Engineer: The target is an Hpt domain-containing protein from an unclassified Methylobacterium: MPDRPSSEEVSLQAVEDHPIYDSDTLAELEVMFGRSHLMDLLSRLKVEIGSRLNGSASDRATLGHDAHTLLSVSGSLGFTDLSRRCFEIERACLRGEDLAAPLHAARMAAAGAIRAITDLETQG

The starting binder is a nanobody, numbered sequentially rather than by an antibody scheme: QVQLQESGGGLVQAGGSLRLSCAASGSISSINARGWYRQAPGKEREFVAGILNGLATVYADSVKGRFTISRDNDTVYLQMNSLKPEDTAVYYCAALQLSRGGGPDPYRYWGQGTQVTVSS

Predicted structure:
């Protein structure tokens, strides 16, 4: 058979993504605050992720508090997957449950969020 | 429906302080962000400060370090310190209600405004 690629086989590689963020929420926040201030908020979310999720997990009280804060900020910016994973960390901390799985899930969601924010910062 | 009611405006000397309040009532469960805007005579309305439900705050450069937005339950405050005559304006609070499908105006709710006058 001829090994002639066609345009339709390219669309099958869409290993596809969930929305990392709610684009309607970000669009509305952009109207309210302006793009510059929204980008500042998104940049601050990246900093919050770094300081609250990338540290040691040796102190459950601190981790639980940090997860609650990150849950609230990320949720308000429309990063609902990260927010949910942070809720799971807070819950595990309160219940004395194992933290390995919830931390791993939150760090994966956080990596996605950081990439998305970086992309949003370059679109404009 | 959401109703916003500002209070706390008035006349104050330069260098002085005022605290504005904005009480929200009605269907407030879907309010995502609250903010303060101001409009001086002959000028366009400008953003002053905003607060998200996650308590993250933003400020216009002209007020940063002098103004603080905060929230306690359904009331949002704007603490204004070191006031200058150029801060004289009608101050409006606003609320952003989440919209799916993008309504025509994402600033769905505004208060009636409260006058702040800073004399030299």
């Amino acid at each position: 058979m001829p090994d002639r690629p066609s345009s339709e086989e390219v669309s099958l590689q869409a290993v596809e993504d969930h929305p990392i963020y709610d684009s309607d929420t970000l669009a509305e926040l952009e109207v309210m605050f302006g793009r510059s201030h929204l980008m500042d908020l998104l940049s601050r979310l990246k900093v919050e992720i770094g300081s609250r999720l990338n540290g040691s997990a040796s102190d459950r009280a601190t981790l639980g508090h940090d997860a609650h804060t990150l849950l609230s900020v990320s949720g308000s910016l429309g990063f609902t997957d990260l927010s949910r994973r942070c809720f799971e960390i807070e819950r595990a901390c309160l219940r004395g449950e194992d933290l390995a799985a919830p931390l791993h899930a939150a760090r994966m969601a956080a990596a996605g969020a950081i990439r998305a924010i970086t992309d949003l910062e370059t679109q404009g | 429906q959401v109703q916003l009611q500002e209070s706390g405006g008035g006349l104050v000397q330069a260098g002085g302080s005022l605290r504005l309040s904005c009480a929200a009532s009605g269907s407030i469960s879907s309010i995502n962000a609250r903010g303060w805007y101001r409009q001086a005579p002959g000028k366009e309305r400008e953003f002053v400060a905003g607060i998200l439900n996650g308590l993250a705050t933003v400020y216009a450069d002209s007020v940063k370090g002098r103004f603080t937005i905060s929230r306690d339950n359904d009331t949002v405050y704007l603490q204004m310190n070191s006031l200058k005559p150029e801060d004289t304006a009608v101050y409006y609070c606003a609320a952003l209600q989440l919209s799916r499908g993008g309504g025509p105006d994402p600033y769905r709710y505004w208060g009636q405004g409260t006058q702040v006058t800073v004399s030299s």

Analyst: All structures and binding outcomes here are computed, not measured.

Engineer: Binder Tyr107, in CDR3, has no stable target contact. Would you expect p.Tyr107Lys to help engagement?

Analyst: Yes, it is predicted to help, and this mutant becomes the baseline. Lysine makes no lasting contact either, so the contacts don't explain the gain.

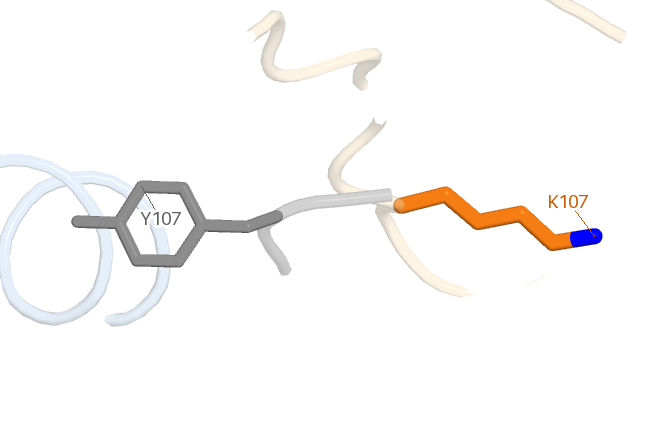
The p.Tyr107Lys site, with the old binder laid onto the new pose, shows the old side chain in gray and the new in orange, with no target residue (blue elsewhere) close enough to draw. Dashes in these pictures mark polar contacts in a single prediction; the discussion ignores those that don't recur across predictions.

Engineer: Binder Ile51 and Ala95 graze target Phe33 and Met32 respectively, while binder Arg108 rests on target Val31. How do p.Ile51Thr, p.Ala95Met and p.Arg108Ser together affect binding strength?

Analyst: Predicted strength decreases. The first two positions keep their light contacts, but the serine only brushes target Glu28, and binder Thr57 loses its backbone hydrogen bond to target Arg44. No single change can be blamed.

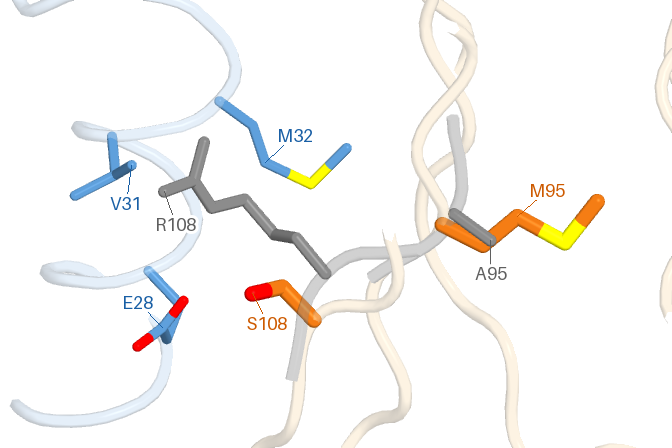
The changes p.Arg108Ser and p.Ala95Met with target Glu28, Val31 and Met32.

Engineer: Binder Gly50, in CDR2, just reaches target Phe33. Does p.Gly50Trp enhance binding?

Analyst: No, predicted binding falls sharply, and no reliable bound arrangement emerges. There is probably no room for an indole ring where glycine sits.

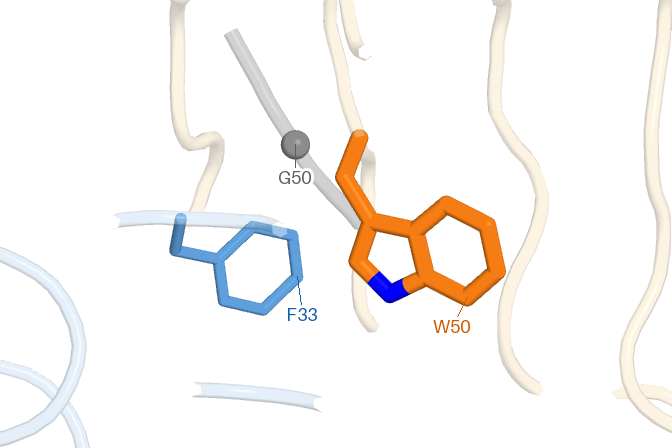
The change p.Gly50Trp beside target Phe33.

Engineer: Binder Leu52, in CDR2, nestles against target Phe33, Leu41, Ser76 and Leu77. Tell me whether p.Leu52Ile gains or loses affinity.

Analyst: It loses predicted affinity. Isoleucine keeps target Phe33 and Leu41 but gives up Ser76 and Leu77. Branching nearer the backbone seems to stop it spanning this largely hydrophobic patch.

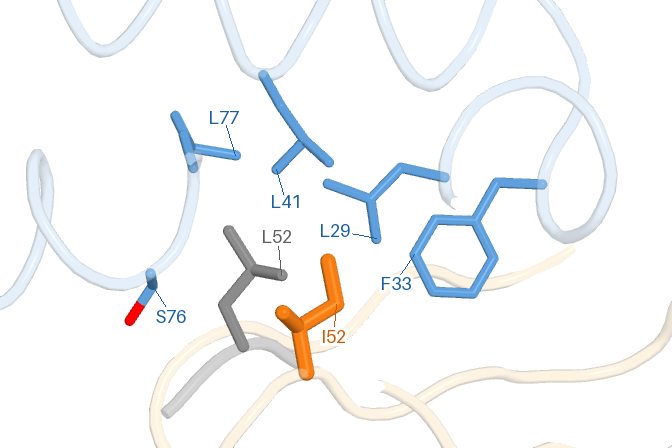
The change p.Leu52Ile among target Leu29, Phe33, Leu41, Ser76 and Leu77.

Engineer: Binder Leu96, in CDR3, lies against target Glu28 and Leu29. True or false: p.Leu96Val would cost some binding.

Analyst: True, binding is predicted to weaken, even though binder Arg108 gains a salt bridge to target Glu28. Valine meets target Glu28 and Met32, but is apparently too short to reach Leu29.

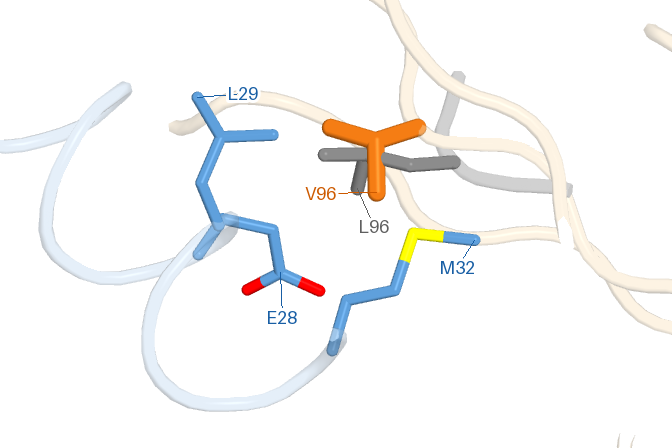
The change p.Leu96Val with target Glu28, Leu29 and Met32.

Engineer: Binder Gly54, in CDR2, hydrogen-bonds through its backbone to target Ser76. Would leaving out p.Gly54Ser mean missing a better binder?

Analyst: Yes, it is expected to bind better, and becomes the baseline. Serine hydrogen-bonds to target Ser76 and also sits against Ser72 and Val73. A small hydroxyl side chain likely suits this partly polar helix surface, adding contact without crowding.

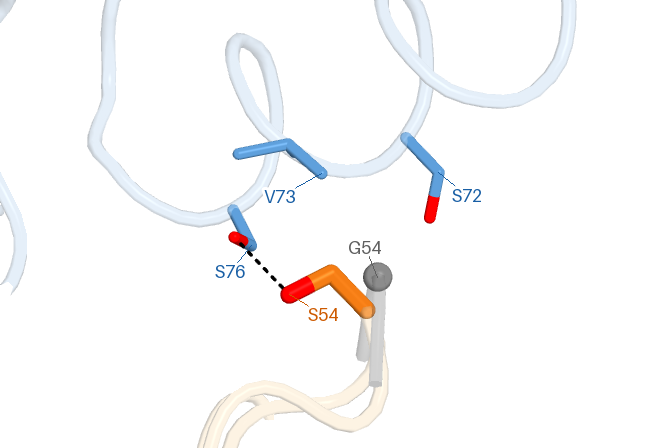
The change p.Gly54Ser with target Ser72, Val73 and Ser76.

Engineer: In this baseline, binder Leu52 touches target Leu29, Phe33, Leu41, Ser76 and Leu77. Would you expect p.Leu52Phe to help engagement?

Analyst: No, it is predicted to hinder engagement severely. The ring touches the same residues, but nearby contacts rearrange: some form, while the hydrogen bonds from binder Ser54 to target Ser76 and binder Thr57 to target Arg44 disappear. The extra bulk may displace CDR2.

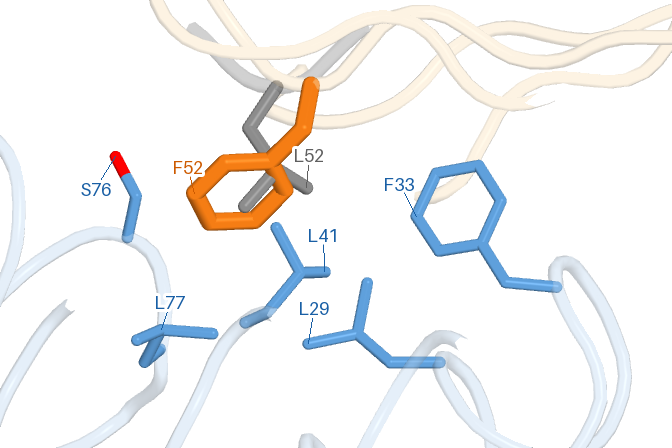
The change p.Leu52Phe among target Leu29, Phe33, Leu41, Ser76 and Leu77.

Engineer: Binder Arg108, in CDR3, now forms a salt bridge with target Glu28 and leans on Val31. Identify the impact of p.Arg108Pro.

Analyst: Computed binding strength decreases. Proline has no lasting hold on the target, and the missing charge pair and long side chain probably account for the decline.

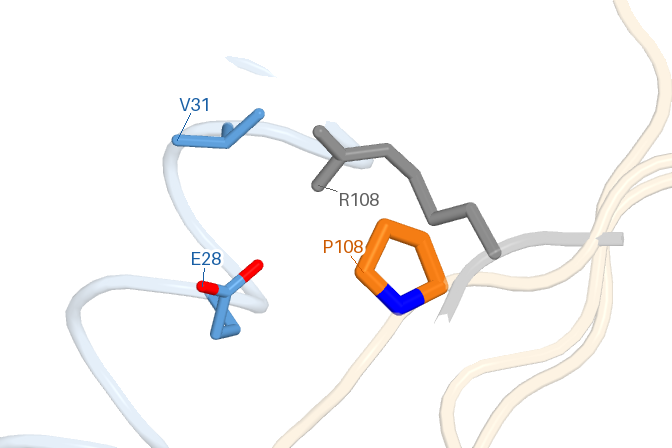
The change p.Arg108Pro with target Glu28 and Val31.

Engineer: Binder Ile51, in CDR2, only skims target Phe33. Does p.Ile51Leu enhance binding?

Analyst: No, it greatly reduces modelled binding. The new leucine has no stable contact, and neighbouring binder Leu52 loses target Leu29 and Phe33, although binder Asn53 and Leu55 gain contacts. Isoleucine's beta-branched shape may help position the loop.

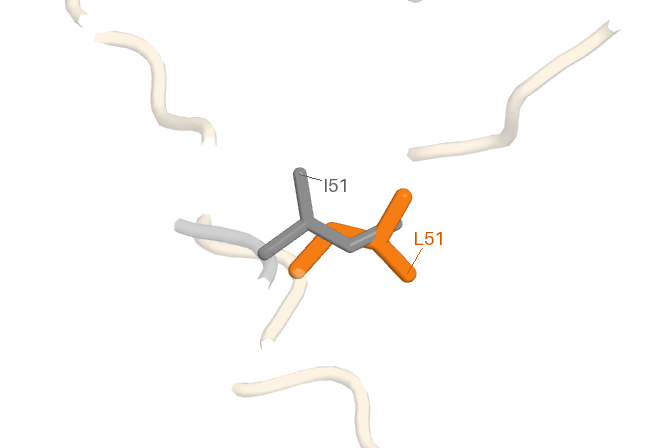
The change p.Ile51Leu, with no target residue near enough to draw.

Engineer: Binder Arg34, in CDR1, brushes target Met32 and Phe33. Does p.Arg34Ile gain or lose affinity?

Analyst: It is predicted to lose affinity. Isoleucine brushes the same pair, but among other shifts, binder Ala33 loses target Met32 and binder Leu52 loses target Leu41. That suggests an indirect effect on the surrounding fit.

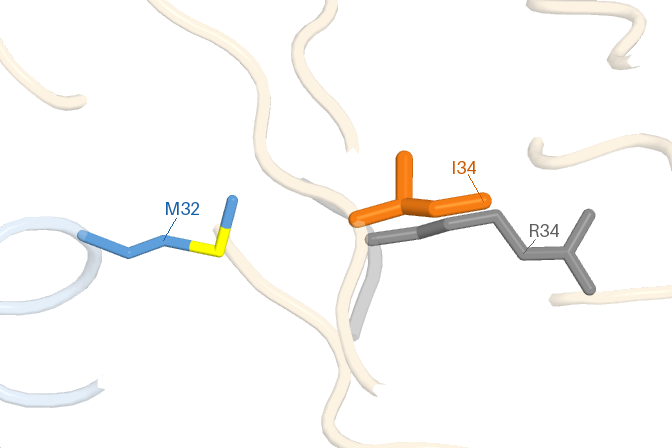
The change p.Arg34Ile beside target Met32.

Engineer: Binder Gly35, also in CDR1, has a glancing contact with target Met32. True or false: p.Gly35Phe would cost some binding.

Analyst: True, and the predicted loss is large. Phenylalanine presses against target Met32 and Phe33, but binder Ala33 loses target Met32 and binder Leu52 loses target Leu29. The ring probably intrudes on an already snug fit.

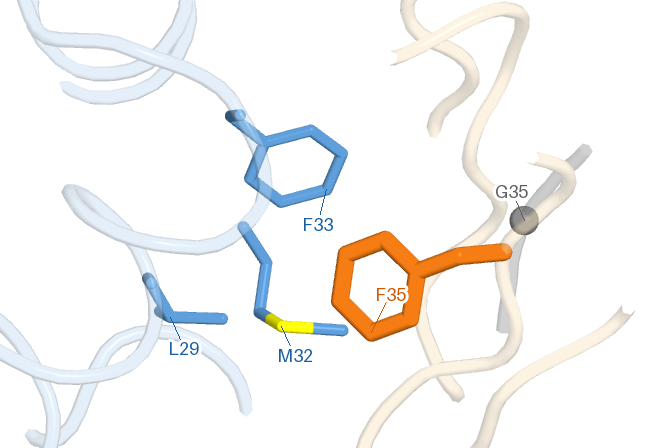
The change p.Gly35Phe with target Leu29, Met32 and Phe33.

Engineer: Binder Arg34, Gly35 and Gly50 all lightly touch the patch formed by target Met32 and Phe33. If I skip the mutant combining p.Arg34Tyr, p.Gly35Thr and p.Gly50Asp, do I miss a better binder?

Analyst: No, predicted binding declines steeply, with no dependable pose to read contacts from. Crowding the glycine sites or putting a charge beside hydrophobic residues could be responsible, but the changes can't be separated.

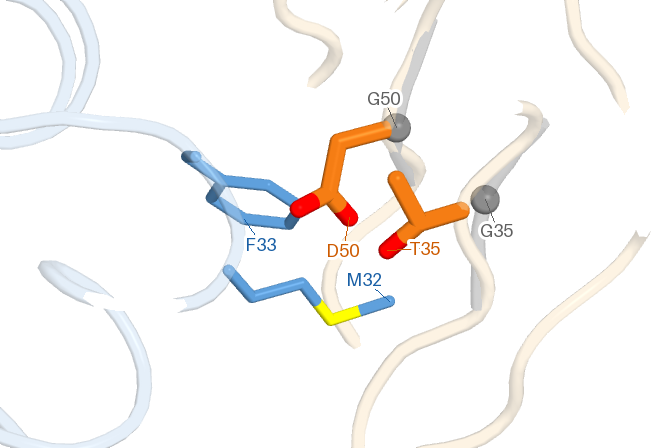
The changes p.Gly35Thr and p.Gly50Asp, with the mutant laid onto the earlier design's pose, beside target Met32 and Phe33.

Engineer: Binder Ala33 contacts target Met32, binder Thr57's backbone bonds to target Arg44, and binder Val58 sits against target Phe33, His37 and Leu41. Would p.Ala33Trp, p.Thr57Val and p.Val58Asp together help engagement?

Analyst: No, they are expected to hinder it badly, and the binder's placement becomes uncertain. Burying aspartate or accommodating tryptophan may be costly, though neither is isolated here.

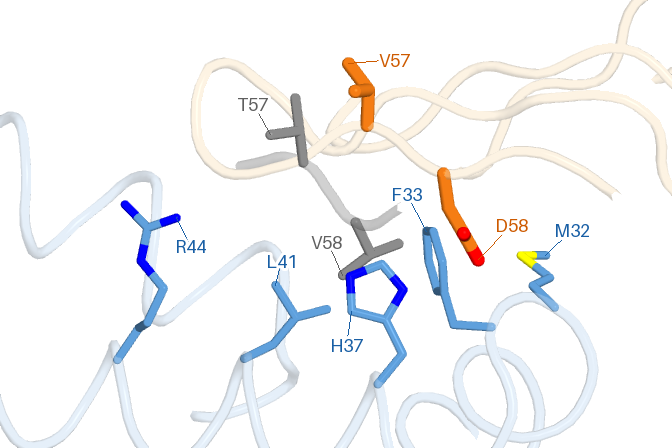
The changes p.Val58Asp and p.Thr57Val with target Met32, Phe33, His37, Leu41 and Arg44.

Engineer: At that same CDR2 valine, against target Phe33, His37 and Leu41, what does p.Val58Met alone do to binding strength?

Analyst: Modelled strength decreases. Methionine keeps those partners, but binder Leu52 loses target Leu29. Compact valine plausibly fits better than a longer, more flexible hydrophobic chain.

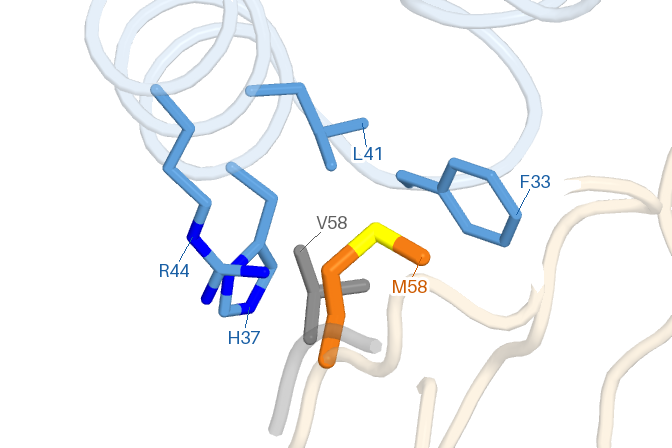
The change p.Val58Met with target Phe33, His37, Leu41 and Arg44.

Engineer: Binder Tyr59, in CDR2, makes marginal contact with target His37. Does p.Tyr59Phe enhance binding?

Analyst: No, predicted binding is about the same, so the baseline keeps tyrosine. Phenylalanine makes the same faint contact, suggesting that the hydroxyl contributes little.

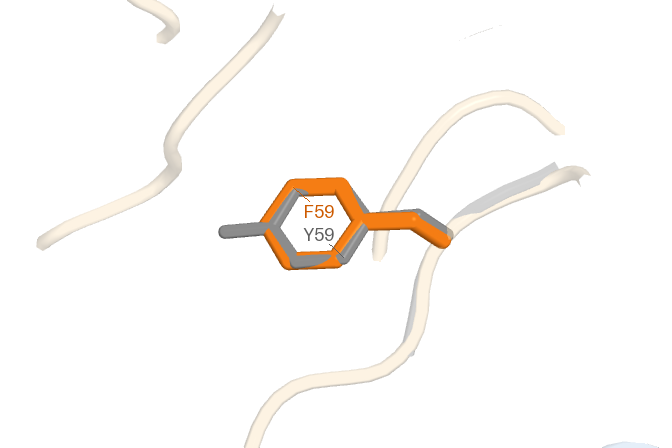
The change p.Tyr59Phe, with no target residue near enough to draw.

Engineer: Binder Ala33 rests on target Met32, binder Arg34 grazes target Met32 and Phe33, and binder Arg108 engages target Glu28 and Val31. Tell me whether combining p.Ala33Trp, p.Arg34Trp and p.Arg108His gains or loses affinity.

Analyst: It loses much of its predicted affinity, and no trustworthy complex emerges. Adjacent tryptophans may overcrowd CDR1, and mostly neutral histidine is a poor salt-bridge partner, but their individual shares are unknown.

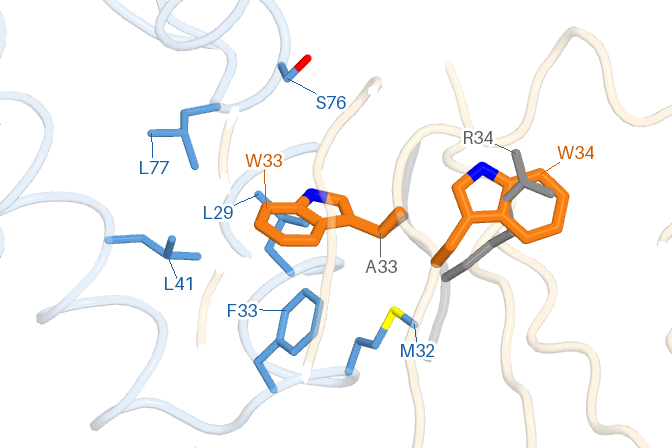
The changes p.Ala33Trp and p.Arg34Trp with target Leu29, Met32, Phe33, Leu41, Ser76 and Leu77.

Engineer: In CDR3, binder Leu98 lies on target Thr25 and Glu28, while binder Gly101 and Asp105 have no stable contacts. True or false: p.Leu98Val, p.Gly101Arg and p.Asp105Pro together would cost some binding.

Analyst: False; this mutant gains predicted binding and becomes the baseline. Valine only skims target Asp22 and Thr25, arginine hydrogen-bonds to the backbone of target Asp17, and the new proline makes no persistent contact. Binder Asn32, Leu96 and Pro106 pick up target Ser76, Leu29 and Asp24 respectively. A more positive, stiffer loop may suit this acidic stretch, but the credit belongs to the set.

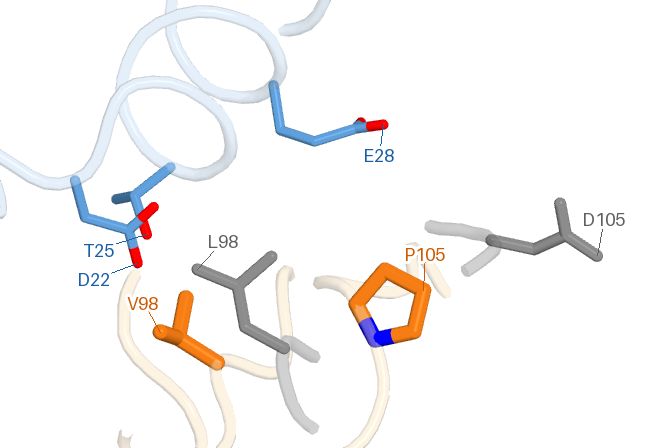
The changes p.Leu98Val and p.Asp105Pro with target Asp22, Thr25 and Glu28.

Engineer: Binder Leu52 now contacts target Phe33, Leu41, Ser76 and Leu77. Would leaving out p.Leu52Ala mean missing a better binder?

Analyst: No, computed binding drops sharply. Alanine merely grazes target Phe33 and Ser76, and binder Ser54 loses target Ser72 and Val73. A methyl group likely leaves the hydrophobic patch underfilled.

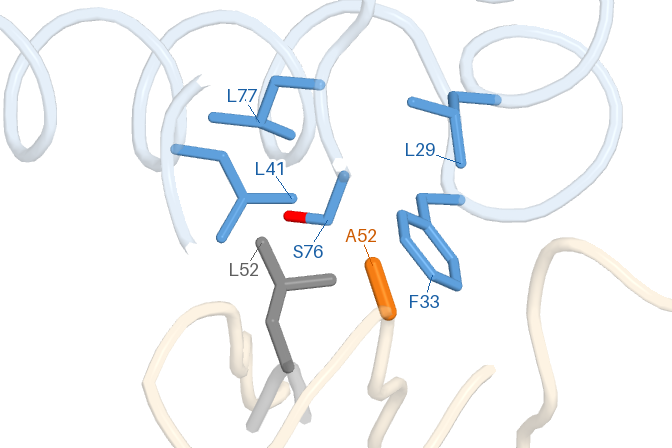
The change p.Leu52Ala among target Leu29, Phe33, Leu41, Ser76 and Leu77.

Engineer: Which design comes out best overall?

Analyst: The baseline carrying p.Gly54Ser, p.Leu98Val, p.Gly101Arg, p.Asp105Pro and p.Tyr107Lys. It is predicted to bind far better than the start, with a confidently modelled interface. Its sequence is: QVQLQESGGGLVQAGGSLRLSCAASGSISSINARGWYRQAPGKEREFVAGILNSLATVYADSVKGRFTISRDNDTVYLQMNSLKPEDTAVYYCAALQVSRRGGPPPKRYWGQGTQVTVSS

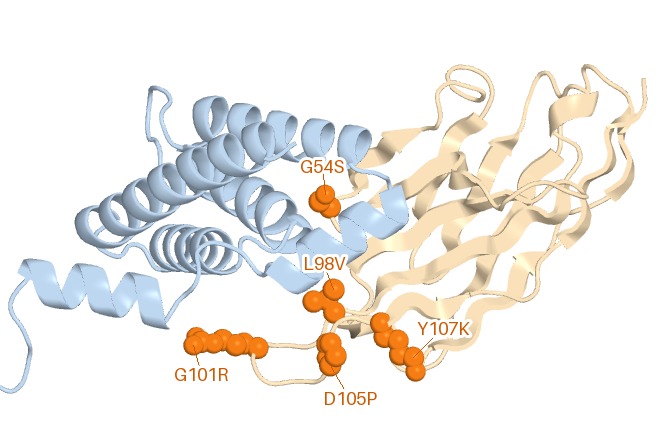
The whole final complex, with the target pale blue, the binder pale orange and side chains that differ from the start as orange spheres.

Engineer: What does this target want from a binder?

Analyst: The predictions favor a closely fitted hydrophobic centre. Binder Leu52 covers target Phe33, Leu41, Ser76 and Leu77, and does better than smaller, larger or differently branched replacements. Binder Val58 and framework Phe47 meet target Phe33 and His37, while binder Leu96 has the length to reach target Leu29.

Around that centre, they favor polar anchors. Binder Ser54 and Asn32 hydrogen-bond to target Ser76, binder Tyr37 to the backbone of target Met32, and the backbones of binder Thr57 and Tyr59 to target Arg44 and His37 respectively. Binder Arg108 pairs with target Glu28, and binder Arg101 reaches the backbone of target Asp17. A more positive CDR3 appears helpful, though that is an inference.

They also favor keeping binder Gly35 and Gly50 free of bulk, and retaining Ile51 and Arg34 despite their faint contacts. Avoid crowding target Met32 and Phe33 with new aromatic rings, resizing binder Leu52, or giving up the salt bridge to target Glu28.